User: A phenylalanine juts from a strand at this binding site on the Organic solvent tolerance-like N-terminal domain-containing protein from Aeromonas. How does a 74-residue minibinder fit around it?

Target sequence: MFEFTVNKAALLSLSLLFTSSAMAMEISADKSKTVQEFTGNVILKVNDNESVTVFADSVRKSQDGMEYYGKVTLSAEKFNAEADKIKSATDGHGTTTFTTDKLTLISK

Starting binder: MYFEAEIDGEIVTIDIEEDDNLPDGWYFVVLSLKKKYGVSWINGKGMSEEEIIEEAKKTAKEMVEFIKKEEENQ

Modelled complex:
């Protein structure tokens, strides 16, 4: 006949095993930001109710938008993005699509 | 519209234009300062010309701040 009884020592040992889990890291800082890098046919879509300014060393108008070259930065309220080259296209509804090979996204 | 504005000691060239690829009432704003360009666009529907110019100047101030911060980090 098995009697199921949980020993207090076994419960404490089980709790110690959980509390001894590997990761014990603490970070304290005044500020934090997240940096993400995207590569390979990166597409960023921005709707008409988001304000984005693009800074670049040079710009060229294309058939349906703009091409930006040289230390390209997208500046928005909640993020910045960086690339060496970006192509943009704006549709008739105010949605802008940015495409590039590599994009670094930085939260604000 | 094409003009210059002095913002925080910098002269920014501001060009505000319509574009066939934008919806009616939208404008491209092209900014130039110190061999850099800034581009944004404004939904100007329901806005006066004066209001559109002030929005473009806000973007120009952002560009000036960006360039000064870049110079500070060199």
């Amino acid at each position: 006949m098995f009697e199921f009884t949980v020993n207090k020592a076994a419960l404490l040992s089980l709790s110690l095993l959980f509390t001894s889990s590997a990761m014990a890291m603490e970070i304290s800082a005044d500020k934090s930001k997240t940096v993400q890098e995207f590569t390979g046919n990166v597409i960023l879509k921005v709707n008409d109710n988001e304000s984005v300014t693009v800074f670049a060393d040079s710009v060229r108008k294309s058939q349906d938008g703009m091409e930006y070259y040289g230390k390209v930065t997208l500046s928005a309220e909640k993020f910045n993005a960086e690339a060496d080259k970006i192509k943009s296209a704006t549709d008739g509804h105010g949605t802008t699509t940015f495409t590039t090979d590599k994009l670094t996204l930085i939260s604000k | 519209m094409y003009f210059e504005a002095e913002i925080d000691g910098e002269i920014v060239t501001i060009d505000i234009e319509e574009d066939d690829n934008l919806p009616d009432g939208w404008y491209f704003v092209v900014l130039s300062l110190k061999k850099k360009y800034g581009v944004s666009w404004i939904n100007g529907k329901g806005m006066s010309e004066e209001e559109i110019i002030e929005e473009a100047k806000k973007t120009a101030k952002e560009m000036v701040e960006f360039i000064k911060k870049e110079e500070e980090n060199q």

Model: That residue is target F55, covered by M63 and F66 of the binder's helix. The binder's fourth strand pairs with the target backbone on either side, at V54 and A56. All structures and effects on binding here are computed predictions, not measurements. Each design is compared with the best so far, called the reference.

User: Binder W41, on the pairing strand, rests against target T96 and F98, while binder F66 meets target F55 and T73. Does W41L with F66P improve binding?

Model: No, predicted binding is far worse, with no reliable placement of the binder. Leucine covers less surface and proline can disrupt a helix, so either could be responsible.

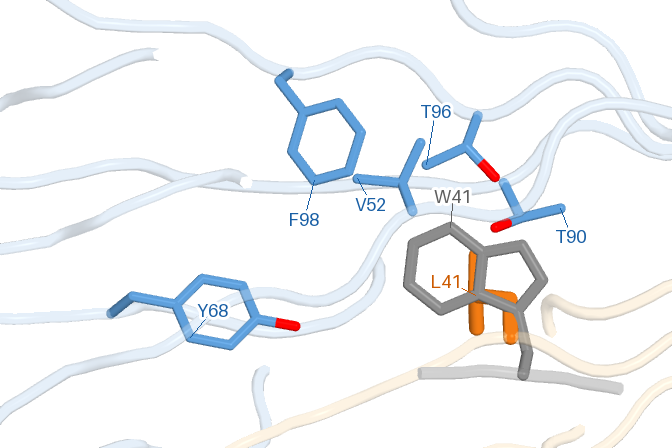
W41L beside target V52, Y68, T90, T96 and F98, with the old side chain gray, the new one orange and target residues blue. These views use one predicted model apiece and draw its polar contacts as dashes; a bond that most other predictions lack is treated as absent in the text.

User: Binder W26, on the third strand, touches target D48. Binder V39 pairs with target V54 and contacts V59 and Y68. Is the W26N, V39S design a stronger binder?

Model: No, it is predicted to be much weaker, and its position is uncertain. Both mutations put small polar groups in place of nonpolar ones, probably costing packing.

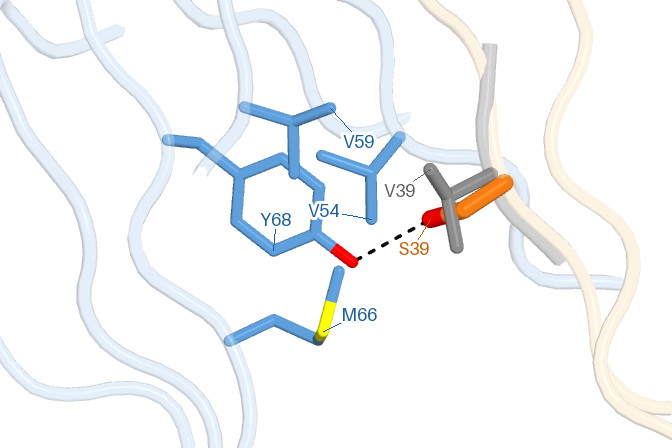
V39S near target V54, V59, M66 and Y68.

User: Binder Y37 pairs with target A56 and lies along D57, S58 and V59. Binder T59, in the helix, has no consistent target contact. How should Y37F with T59S rank?

Model: Far below the reference, with no dependable complex predicted. Only a hydroxyl and a methyl group are removed, and the contacts don't explain so large a drop.

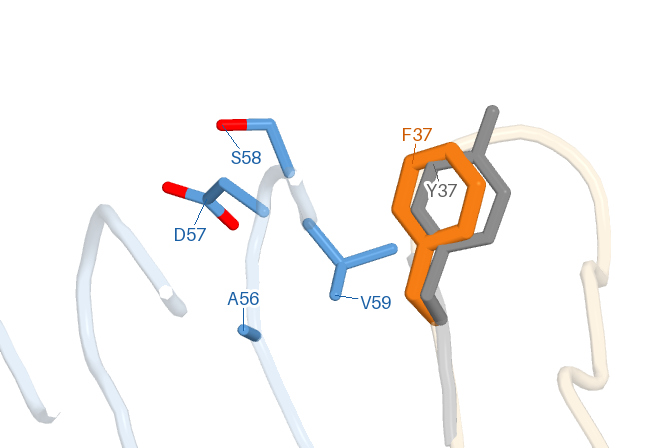
Y37F alongside target A56, D57, S58 and V59.

User: Binder loop residue D19 forms a salt bridge with target K61, and binder strand residue K36 forms one with target D57. Does D19E with K36Y improve binding?

Model: No, modelled binding is much worse, and the docking is unresolved. Tyrosine cannot supply lysine's charge, and the longer glutamate may misalign the other bridge.

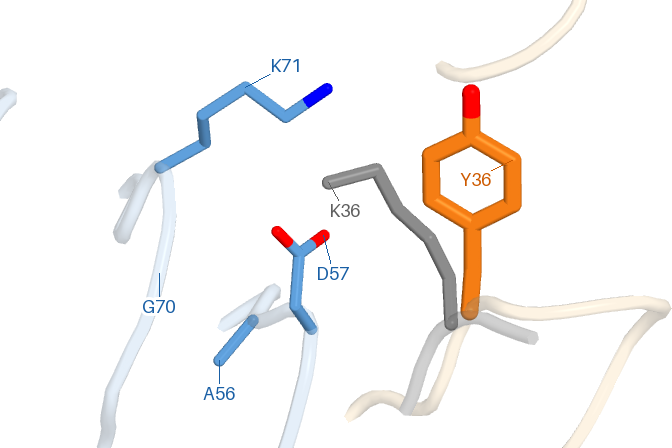
K36Y, overlaid on the reference's pose, with target A56, D57, G70 and K71.

User: Binder V39 faces target V59 and Y68, and its neighbour S40 touches target T53. Does V39Q with S40H make a stronger binder?

Model: No, a far weaker one is predicted, without a settled binding mode. Burying glutamine's amide among nonpolar groups may be costly, though the histidine's share cannot be separated here.

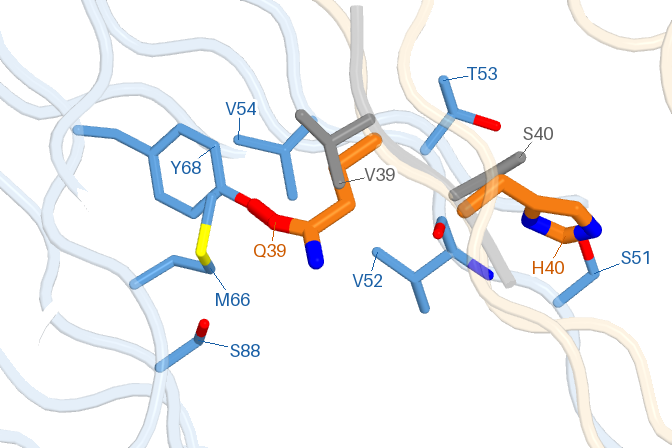
V39Q and S40H among target S51, V52, T53, V54, M66, Y68 and S88.

User: Binder N21, in a loop, hydrogen bonds to the backbone of target Q63 and touches D64. Where does N21E rank when combined with Y37F, beside target D57 to V59?

Model: Far below the reference in the predictions, which yield no trustworthy arrangement. Glutamate might repel target D64. Both designs containing Y37F fare badly, but neither tests it alone.

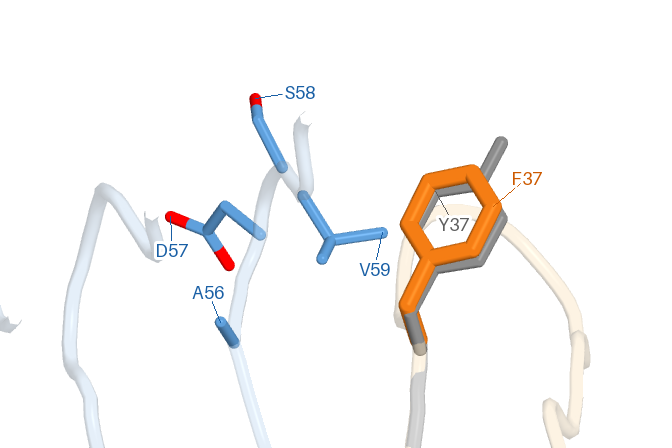
Y37F facing target A56, D57, S58 and V59.

User: Do V39W, at the contact with target V59 and Y68, and F66S, over target F55 and T73, improve binding?

Model: No, computed binding falls sharply, and the binder finds no clear seat. Tryptophan may crowd the paired strands, while serine would leave target F55 less covered.

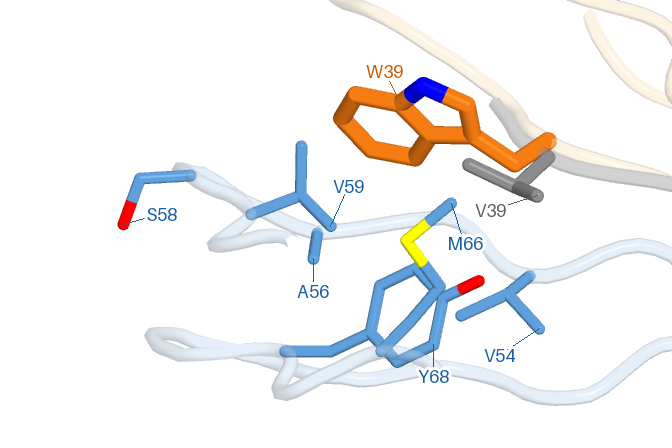
V39W amid target V54, A56, S58, V59, M66 and Y68.

User: Binder Y37 reaches target V59, and binder M63 leans on target F55. Is the Y37K, M63F design stronger?

Model: No, it is expected to be much weaker, and its contacts cannot be assigned reliably. Lysine brings charge near a nonpolar valine, and a rigid ring may not fit where flexible methionine does.

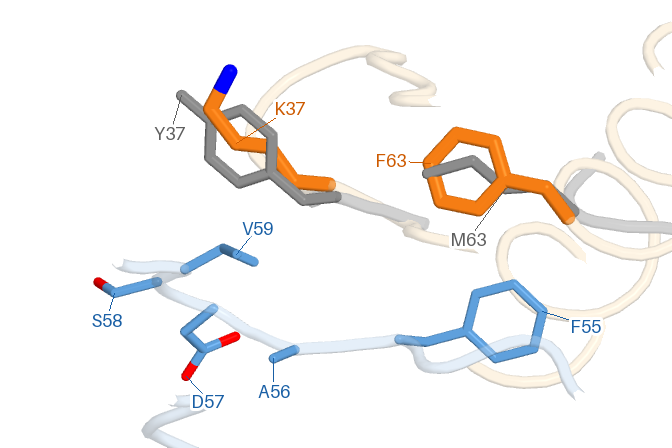
Y37K and M63F with target F55, A56, D57, S58 and V59.

User: How should V39F with F66I rank? The old side chains again meet target V59 and Y68, and F55 and T73, respectively.

Model: Far below the reference, with no convincing complex predicted. Smaller, polar and bulkier replacements for V39 all accompany large losses, suggesting a snug nonpolar space, although each comes with a second mutation.

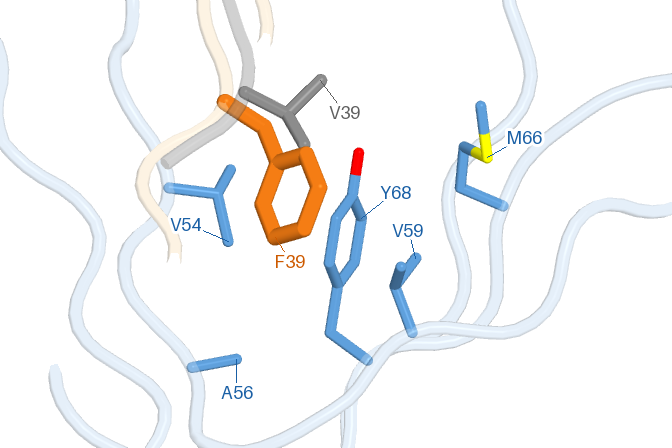
V39F near target V54, A56, V59, M66 and Y68.

User: Binder F28, on the third strand, contacts target M66, and binder S40 touches target T53. Does F28Y with S40D improve binding?

Model: Yes, predicted binding improves, and this design becomes the reference. Y28 keeps the M66 contact, while D40 stays against T53 and adds a hydrogen bond to it. That bond may help, but neither mutation can take sole credit.

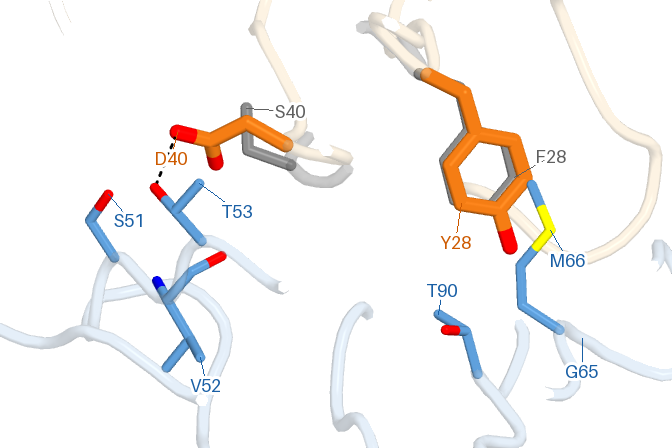
S40D and F28Y with target S51, V52, T53, G65, M66 and T90.

User: In this reference, binder F66 touches target F55, T73 and S75. Does F66I alone give a stronger binder?

Model: No, it is predicted to bind about as well, so the reference stays. Isoleucine keeps only the F55 contact, and binder K36 loses its bridge to target D57. Nonpolar cover for F55 may be most of what this position supplies.

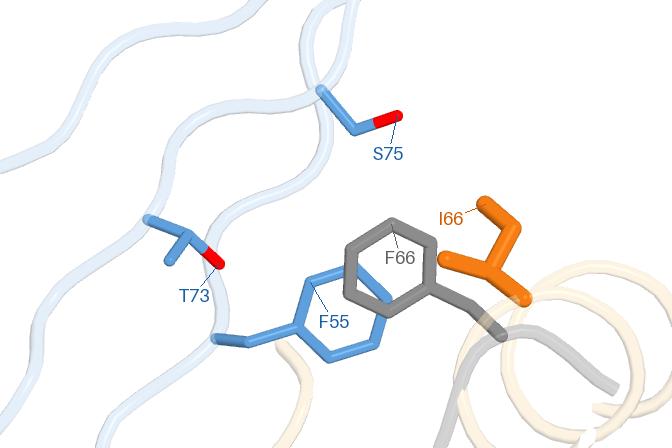
F66I beside target F55, T73 and S75.

User: How does F66L rank, replacing the same ring over target F55, T73 and S75?

Model: Level with the reference in predicted binding, so F66 is retained. Leucine also touches only F55, and the same bridge disappears. An aromatic ring seems optional here.

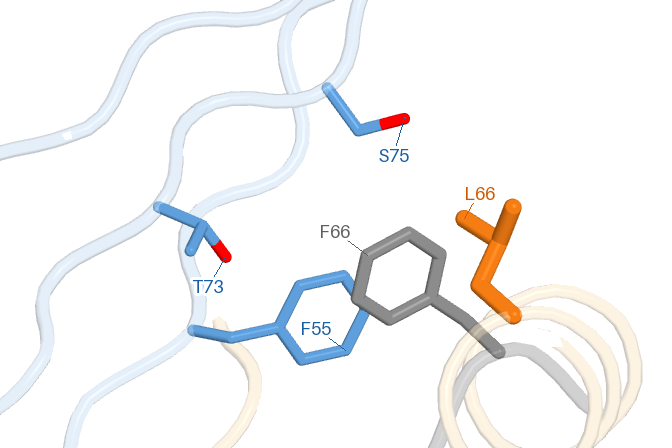
F66L beside target F55, T73 and S75.

User: Binder K36 touches target A56 as well as bridging to D57. Does K36R improve binding?

Model: Yes, the prediction is better, and R36 joins Y28 and D40 in the reference. Arginine keeps both contacts, reaches target F55 and hydrogen bonds to the backbone of target G70 and K71. Its broad guanidinium group probably helps by serving several acceptors while preserving the positive charge.

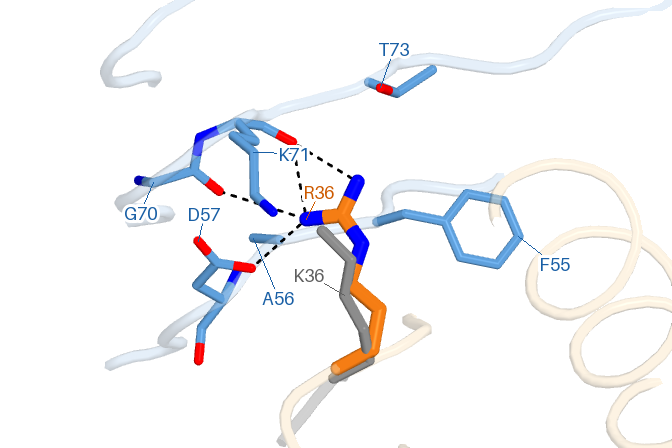
K36R among target F55, A56, D57, G70, K71 and T73.

User: Binder Y37 still lies along target D57 to V59, and binder D40 bonds to target T53. Is the Y37I, D40H design stronger?

Model: Yes, it is predicted to be stronger, and both mutations carry forward. I37 keeps the backbone bond to target A56 and contacts S58 and V59. H40 meets target S51 and bonds to the V52 backbone.

Elsewhere, binder P23 gains contact with target G92, and binder W26 with target D48 and G94. The binder loses the E17 bridge to target K61, R36's contact with F55 and V39's with V59. Isoleucine's preference for strands and histidine's new bond may both contribute. The tyrosine hydroxyl looks dispensable in this setting, so the Y37F results remain unexplained.

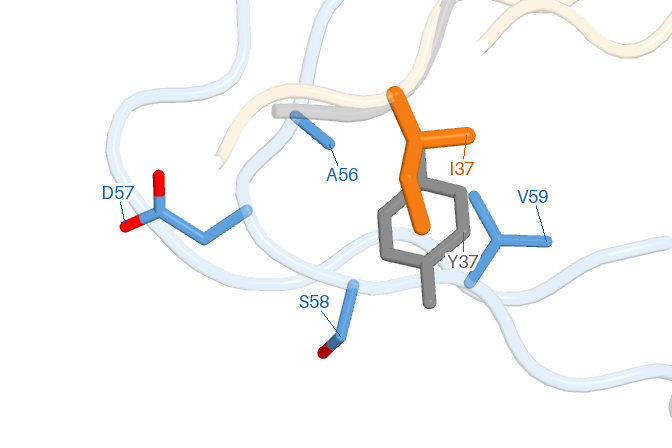
Y37I alongside target A56, D57, S58 and V59.

User: Binder R36 now engages target A56, D57, G70 and K71, though it sits near K71's like charge. Binder F66 covers target F55 and T73. How should R36H with F66L rank?

Model: Far below the reference, with no well-defined complex predicted. Since F66L alone is neutral in an earlier background, suspicion falls on histidine, which is shorter than arginine and mostly uncharged.

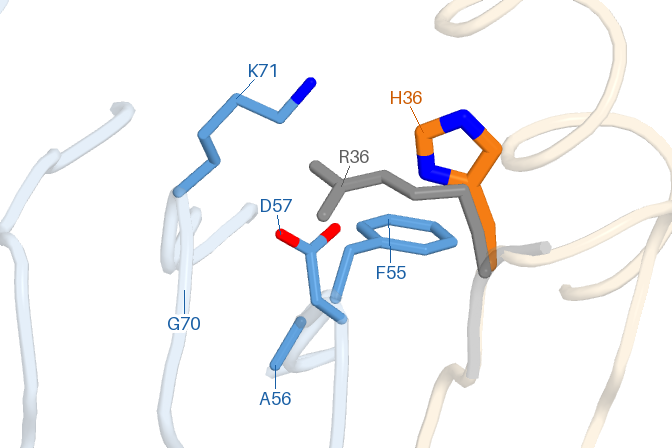
R36H near target F55, A56, D57, G70 and K71.

User: Do W26L, where the binder touches target D48 and G94, and R36W, at the bridge to target D57, improve binding?

Model: No, predicted binding is far worse. L26 only grazes target T90. W36 lies against target F55, A56 and K71 but lacks arginine's bridge and hydrogen bonds. Binder H40 gains contact and a bond with target T53, while N21 loses target D64, and W41 loses its V54 contact and T96 bond. Lost polar pairing and reduced coverage could both matter.

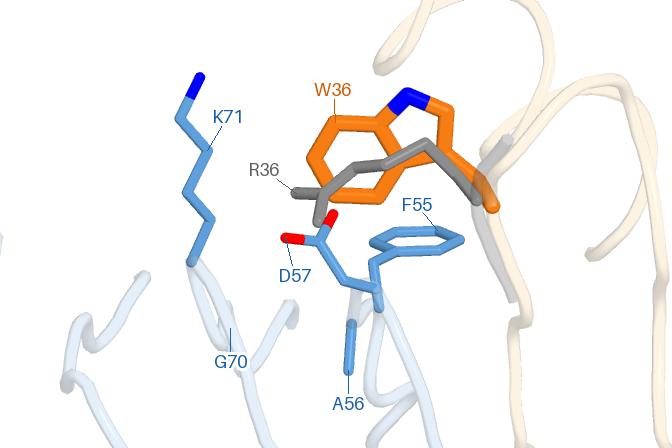
R36W near target F55, A56, D57, G70 and K71.

User: Binder N21 bonds to the backbone of target S62 and Q63 and touches D64 and G65, while binder I37 contacts target S58 and V59. Is the N21Y, I37S design stronger?

Model: No, it is modelled as much weaker. Y21 touches Q63 and D64 without those bonds, and S37 keeps only its backbone pairing. Binder W26 and W41 lose target G94 and T96, respectively, although V39 regains target V59 and H40 bonds to T53. Strand pairing may be insufficient without the loop's bonds or the side-chain packing.

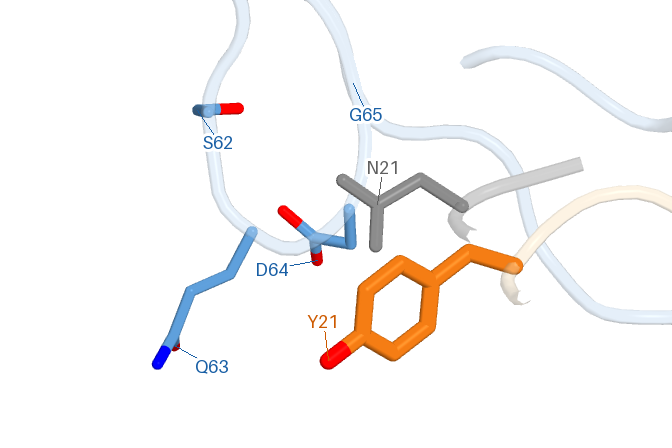
N21Y beside target S62, Q63, D64 and G65.

User: Which design ranks best overall, and what does this target want?

Model: The best carries F28Y, K36R, Y37I and S40H relative to the start. Its predicted binding is far better, and its interface is modelled with confidence.

Final binder: MYFEAEIDGEIVTIDIEEDDNLPDGWYYVVLSLKKRIGVHWINGKGMSEEEIIEEAKKTAKEMVEFIKKEEENQ

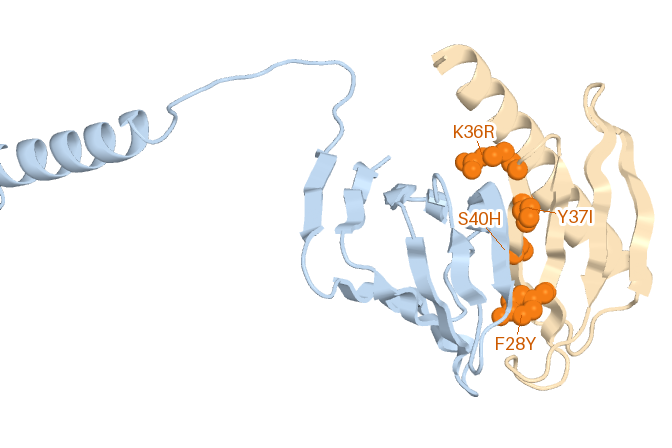
The final complex, with the target pale blue, the binder pale orange and side chains that differ from the start as orange spheres.

The predictions favor a binder strand paired with target V54 and A56, carrying branched nonpolar side chains at I37 and V39. Arginine at binder position 36 is the only improvement shown in isolation, linking target D57 with the G70 and K71 backbone. Further along, binder H40 bonds to target V52, and the large W41 ring covers target V54, T96 and F98.

Target F55 appears to want nonpolar cover, supplied by binder M63 and by position 66, where phenylalanine, leucine and isoleucine rank alike. Binder E62 also touches that ring and bonds to target T53 and S75. Around the rim, the favored design sets D19 against target K61, N21 along the target's S62 to G65 loop, and aromatic W26 and Y28 against target D48 and M66.

The predictions disfavor designs that resize V39 or make it polar, remove the charge at 36, put lysine, serine or phenylalanine at 37, replace N21, shrink either tryptophan or place proline in the helix. Those cautions all come from paired mutations, so each is less certain on its own.